# Designing a minibinder against an archaeal putative nickel-responsive regulator

The target is a putative nickel-responsive regulator from Archaea.

Target sequence: MGNSNGKNITRISISLPSDLLASFDRTSRKAGFTDRSKAIQTAMRMFISENEWISGDESSNGAGLIELLYDPHARNIEKTLTLIQHNYYHIVNASTHIHLDDDNCLEAIIVRGDARSIKRLAKELAENKGIKSVKVNFIKVI

Starting binder sequence: GEEEEDNDFATFMVEKQFEARQLMSNILTLILVLIALIKKGSSKGEINEIARALAEYILALISAIQQIQQKIKEYRRRKRRRRQQ

Predicted structure:
Amino acid sequence: MGNSNGKNITRISISLPSDLLASFDRTSRKAGFTDRSKAIQTAMRMFISENEWISGDESSNGAGLIELLYDPHARNIEKTLTLIQHNYYHIVNASTHIHLDDDNCLEAIIVRGDARSIKRLAKELAENKGIKSVKVNFIKVI
Amino acid sequence: GEEEEDNDFATFMVEKQFEARQLMSNILTLILVLIALIKKGSSKGEINEIARALAEYILALISAIQQIQQKIKEYRRRKRRRRQQ
Repeated sequence: MGNSNGKNITRISISLPSDLLASFDRTSRKAGFTDRSKAIQTAMRMFISENEWISGDESSNGAGLIELLYDPHARNIEKTLTLIQHNYYHIVNASTHIHLDDDNCLEAIIVRGDARSIKRLAKELAENKGIKSVKVNFIKVI
Repeated sequence: GEEEEDNDFATFMVEKQFEARQLMSNILTLILVLIALIKKGSSKGEINEIARALAEYILALISAIQQIQQKIKEYRRRKRRRRQQ
């Protein structure tokens, strides 16, 4: 019984916060689902798809966009971000920042290179005081 | 049954719309990469590599939109026919 799509069903039990489950059920009904299992399966497939690049071949080359949300008033944040990007100049093609409001800046970093280097850059950026979120879109290009 | 068809339609719509959004995000990213490479004065080969990938994603997005349109037509036709019976 290999992994040949034999329609194997595994039953599981999970513990969820009640308000999270209520929100999920409400959203899935709006999307047209009447079967919670089907809605959950769909959500799981999307999660797997969105995270495929994390587990993929790290030597693969591609292009991407790293989006940072940060507090511009954090001590030395802009100097630190500049220094980190300098260390990755071989993959950084361009960057720009946009002031959203007094406490929020968005910086977009356009990268091209191997997935390992892009992951490392994104991780290093995320590990700084003042960084609120880091999001990466990586596209494998041969 | 009718309930299974409704769940199959919901699954298709959610998954295909998700795929389309991912394709749109990839297209936007490749456009930005392409602009940056051109401004940097990158080689013709590098620019062509990104342009080819961009074209492939645009065609995939067009196909996904067409599949959504066809699925909606099929679903509405089946629902109208059942309501009239």

All structures here are models, and every effect on binding is computed rather than measured.

## Helix 1 and the target's loops

The first mutant of the binder carries p.Asp6His, p.Gln22Asn and p.Lys40Tyr, and its predicted affinity is essentially unchanged. Positions 6 and 22 only graze the target before and after. Tyr40 settles against target Ala94, but binder Ala36 loses target Ile110. The starting sequence remains the best design so far.

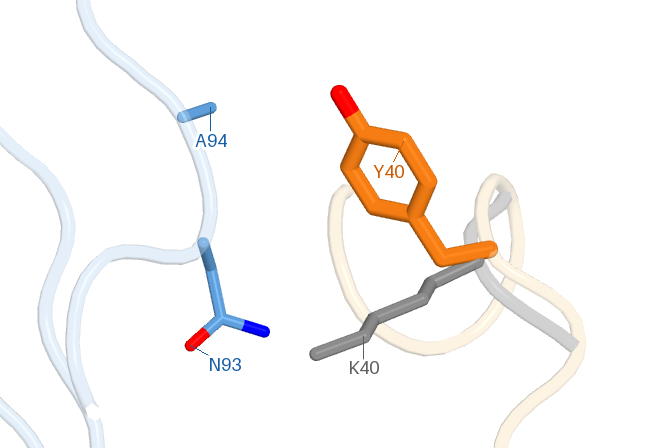
The p.Lys40Tyr replacement near target Asn93 and Ala94, with the old side chain gray, the new one orange and target residues blue. Dashes in these pictures mark polar contacts in a single prediction; the description keeps to bonds found in a majority of the models.

Combining p.Glu3Asp, p.Asp8Asn and p.Met13Gln also leaves predicted binding about level, and is not kept. The shorter Asp3 gives up a hydrogen bond to target Thr34, neutral Asn8 loses the salt bridge to target Lys38, and Gln13 brushes target Ala31. The lost bonds seem dispensable, perhaps because water competes for them.

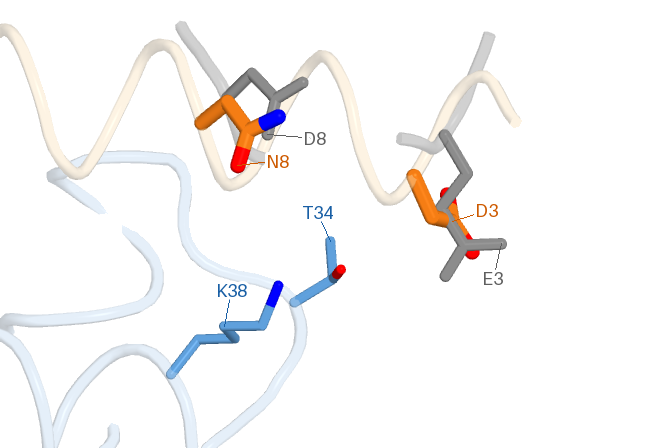
The p.Glu3Asp and p.Asp8Asn replacements with target Thr34 and Lys38.

A mutant with p.Asn7Arg, p.Val33His and p.Lys40Gln is predicted to impair binding severely and is dropped. It cannot be placed reliably, so only the old contacts offer clues. Binder Asn7 hydrogen-bonds to the target loop at Thr34 and Asp35, while binder Val33 rests on target Ala63 and Ile110. Larger, polar side chains may fit either site poorly.

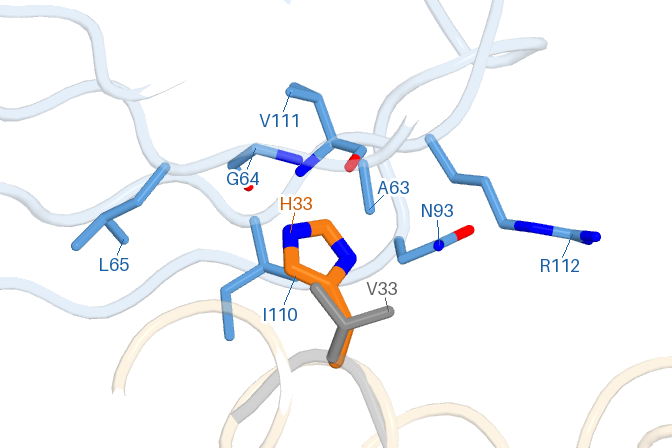
The p.Val33His replacement, overlaid on the earlier design's pose, near target Ala63, Ile110 and Arg112.

With p.Glu3Trp, p.Asp8Glu, p.Glu15Arg and p.Asn26Gln, predicted affinity is far lower, and the mutant is discarded. Its position on the target is uncertain. Arg15 could turn a salt bridge with target Arg45 into repulsion, but the other replacements may disturb contacts with target Thr34, Lys38 and Ile139.

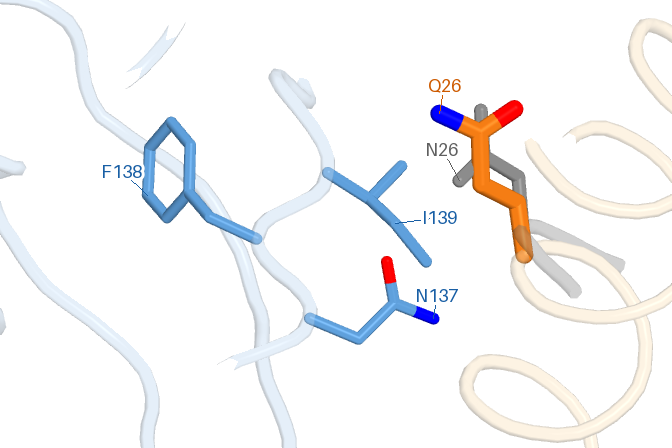
The p.Asn26Gln replacement beside target Asn137, Phe138 and Ile139.

Together, p.Asn7Gln, p.Ala10Thr, p.Phe18Val and p.Val33Phe are predicted to weaken binding greatly and are set aside. Again no dependable complex emerges. Thr10 may crowd target Gly32 and Phe33, where alanine fits, and Val18 offers less surface to target Met46. The longer side chains at binder positions 7 and 33 are equally suspect.

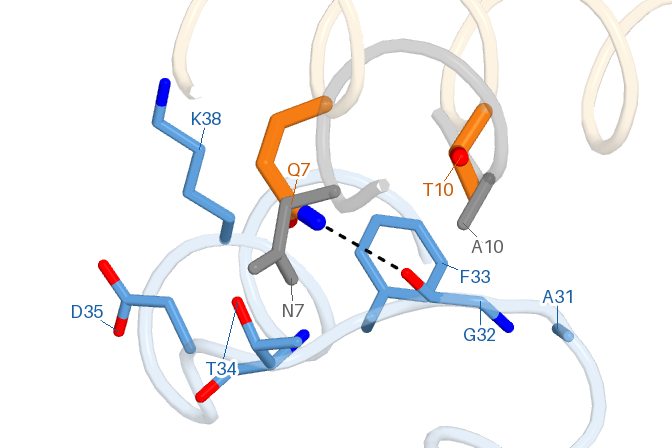
The p.Asn7Gln and p.Ala10Thr replacements by target Gly32, Phe33, Thr34 and Asp35.

Predicted affinity is lower for p.Asn7Phe with p.Leu37Asn, so neither is kept. The binding geometry is unresolved, but phenylalanine cannot reproduce the hydrogen bonds of the asparagine side chain. Since binder Leu37 only skims target Asn93 and Arg112, position 7 is the likelier cause.

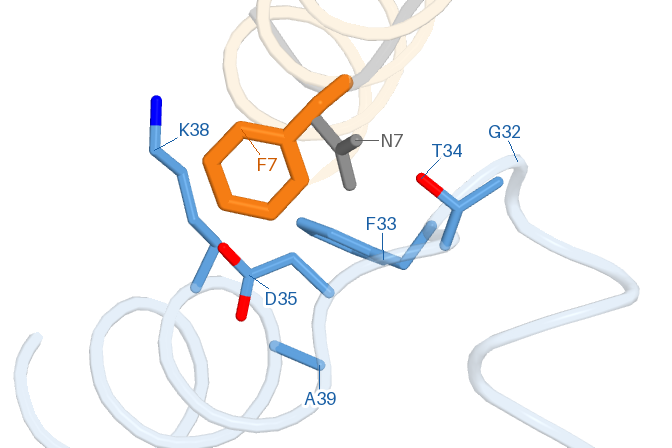
The p.Asn7Phe replacement, overlaid on the earlier design's pose, near target Thr34, Asp35 and Lys38.

The set p.Glu3Asp, p.Asp8Asn, p.Phe9Tyr and p.Arg83Ala makes little difference to predicted binding and is not adopted. Asp3 again slips away from target Thr34, while Asn8 this time hydrogen-bonds to target Lys38. Binder positions 9 and 83 make no lasting contact.

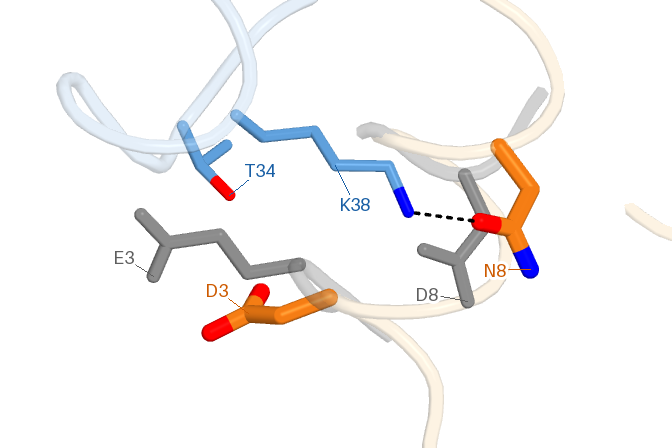
The p.Glu3Asp and p.Asp8Asn replacements facing target Thr34 and Lys38.

## The middle of helix 1 and the target helix

Pairing p.Glu15Leu with p.Ser25Arg is predicted to improve binding. Leu15 gives up the salt bridge to target Arg45 but lies against that residue and target Thr42, whose side chains both offer nonpolar carbon. Arg25 reaches farther than serine, forming a salt bridge with target Glu50 and resting on target Asn137. Either could supply the gain, and both enter the best design so far.

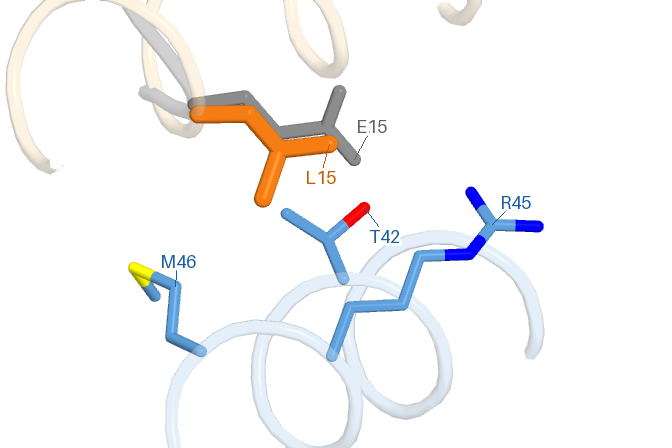
The p.Glu15Leu replacement with target Thr42, Arg45 and Met46.

Adding p.Phe18Leu and p.Ala36Val leaves predicted affinity much as it is. Leu18 still covers target Met46 and Glu50, while Val36 meets target Ala94 instead of Ile110. New contacts elsewhere, including a hydrogen bond from binder Gln22 to target Ser49, bring no evident benefit, and the pair is left behind.

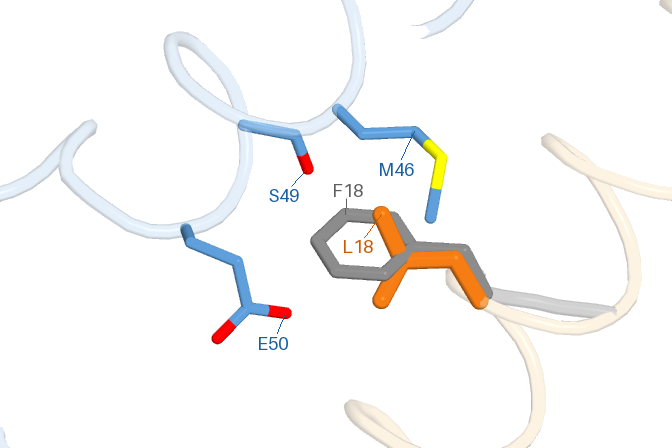
The p.Phe18Leu replacement near target Met46, Ser49 and Glu50.

The combination of p.Asp8Asn, p.Phe18Tyr, p.Gln22Lys and p.Glu49Arg is predicted to strengthen binding and becomes the best design so far. Tyr18 keeps a ring against target Met46 and adds hydrogen bonds to Glu50 and the nearby target backbone. Lys22 bonds to target Ser49, and Asn8 to target Lys38. Arg49 trades a salt bridge with target Arg112 for a nearby like charge, but hydrogen-bonds to the backbone of target Ile142. The new bonds plausibly outweigh that repulsion, although no replacement is tested alone.

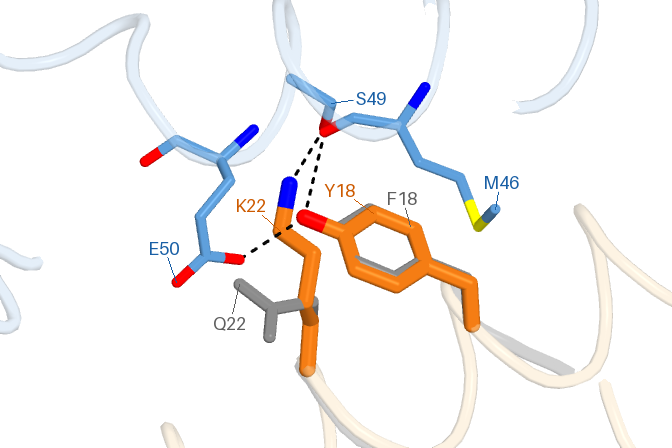
The p.Phe18Tyr and p.Gln22Lys replacements with target Met46, Ser49 and Glu50.

## Helix 2 and the target strands

Introducing p.Gly1Asn and p.Glu46Asp has no appreciable effect on predicted binding, and this mutant is not retained. Binder position 1 stays clear of the target. Asp46, though shorter than glutamate, keeps the salt bridge to target Arg112 and lies against it, suggesting that either acid serves.

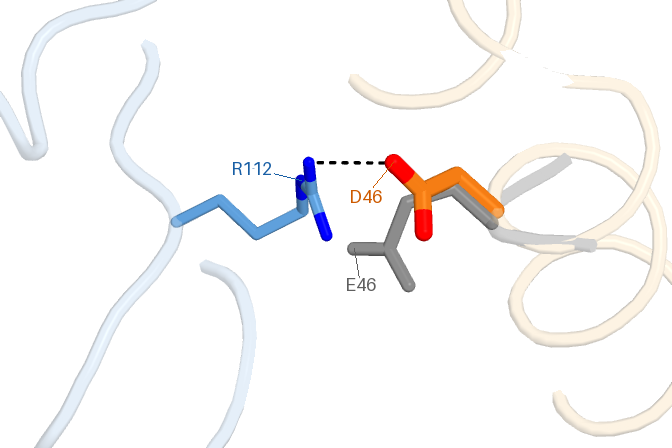
The p.Glu46Asp replacement beside target Arg112.

Predicted affinity is higher with p.Thr11Ala, p.Glu46Asp and p.Tyr57Asn, which all join the best design so far. Ala11 loses a hydrogen bond to target Thr42 but nestles against target Phe33 and Lys38, while Asn57 largely withdraws from target Ile139. Asp46 keeps its salt bridge, as in the preceding mutant. Smaller side chains may let the binder seat better, since its Asn7 and Val33 gain contact with target Asp35 and Arg112, respectively. The contacts do not settle the cause.

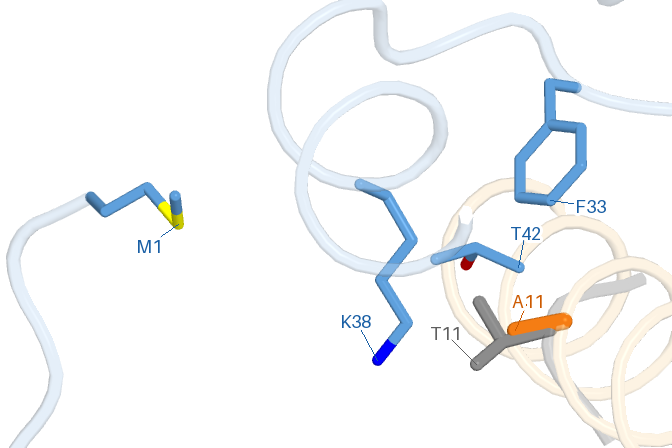
The p.Thr11Ala replacement among target Phe33, Lys38 and Thr42.

## Along the binding face of helix 1

The replacements p.Val14Leu and p.Leu15Lys are predicted to impair binding sharply and are rejected. Leu14 adds target Phe33 to its contacts with Thr42 and Met46, but Lys15 brings a positive charge close to target Arg45. Binder Tyr18 and Lys22 also lose hydrogen bonds. Repulsion would fit the earlier mutant containing Arg15, though the extra bulk of Leu14 may contribute.

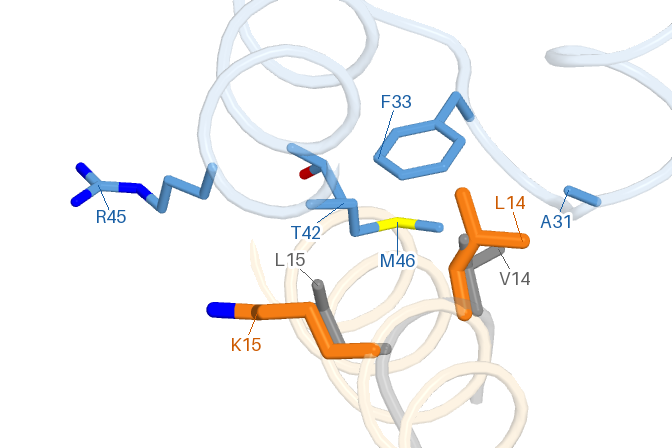
The p.Val14Leu and p.Leu15Lys replacements near target Phe33, Thr42, Arg45 and Met46.

For p.Asn7His, p.Arg25Gly and p.Leu32Gln, predicted affinity is much lower, and none is carried forward. His7 still bonds to target Thr34 but not to the Asp35 backbone, and binder residues 3 and 8 lose their hydrogen bonds. Gly25 removes the salt bridge to target Glu50 and may destabilize the helix. Gln32, like leucine, hardly reaches the target.

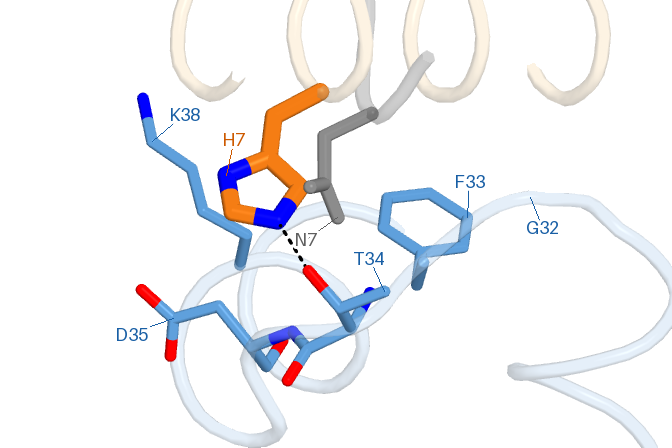
The p.Asn7His replacement by target Thr34, Asp35 and Lys38.

A mutant bearing p.Ala11Tyr and p.Tyr18Trp is predicted to weaken binding and is not kept. Tyr11 gains contact with target Thr42 and a hydrogen bond to target Arg45. Trp18 still covers target Met46, Ser49 and Glu50 but lacks tyrosine's hydrogen bonds, and binder Lys22 lets go of target Ser49. The added bulk apparently does not repay these polar losses.

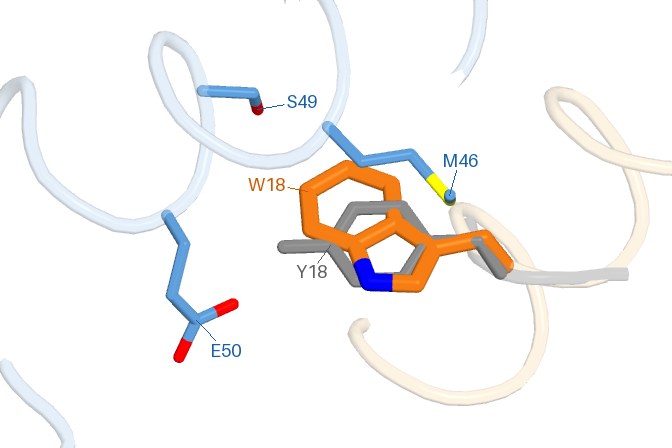
The p.Tyr18Trp replacement with target Met46, Ser49 and Glu50.

Making p.Val33Arg and p.Leu37Trp lowers predicted affinity steeply, so the best design so far stands. Arg33 loses target Ile110 and places its charge beside target Arg112, while Trp37 fails to keep leucine's contact with that arginine. Binder Ala36 and Ile50 also lose target Ile110 and Val141, respectively, suggesting that packing loosens across this patch.

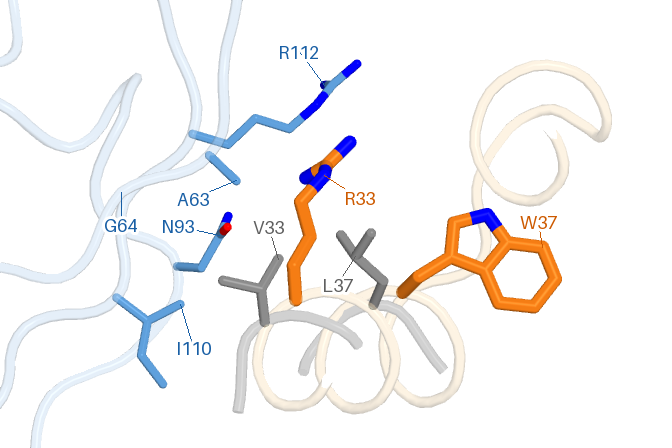
The p.Val33Arg and p.Leu37Trp replacements near target Ala63, Ile110 and Arg112.

## What the target wants from a binder

The best design overall carries p.Asp8Asn, p.Thr11Ala, p.Glu15Leu, p.Phe18Tyr, p.Gln22Lys, p.Ser25Arg, p.Glu46Asp, p.Glu49Arg and p.Tyr57Asn. Its interface is modeled with confidence, and its predicted affinity is far higher than at the start.

Final binder sequence: GEEEEDNNFAAFMVLKQYEARKLMRNILTLILVLIALIKKGSSKGDINRIARALAENILALISAIQQIQQKIKEYRRRKRRRRQQ

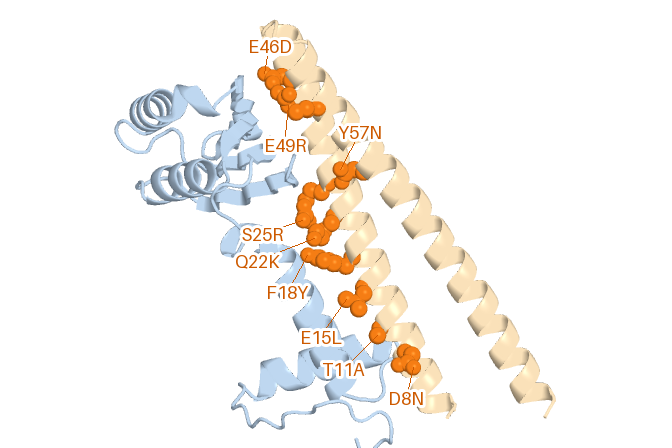
The whole final complex, with the target pale blue, the binder pale orange and side chains that differ from the start as orange spheres.

The predictions favor a binder whose first helix carries most of the interface. At the target loop, they favor binder Asn7 for hydrogen bonds to Thr34 and Asp35, followed by small residues at 10 and 11. Along the target helix, they favor aliphatic binder Val14 and Leu15, then Tyr18 for both packing and hydrogen bonding. Binder Lys22 and Arg25 supply the reach to meet target Ser49 and Glu50.

On the target strands, binder Asn26, Thr29 and Leu30 gather around Ile139, and compact, nonpolar binder Val33 sits on Ala63 and Ile110. Helix 2 contributes an acid at position 46 for target Arg112, and nonpolar Ile50 and Ala53 for target Val141.

The models argue against replacing binder Asn7, enlarging Val33, removing Arg25 or losing the hydrogen bonds of Tyr18. They also disfavor positive charge at binder positions 15 and 33, although it is tolerated at 49. Because every mutant combines replacements, each of these preferences remains an inference.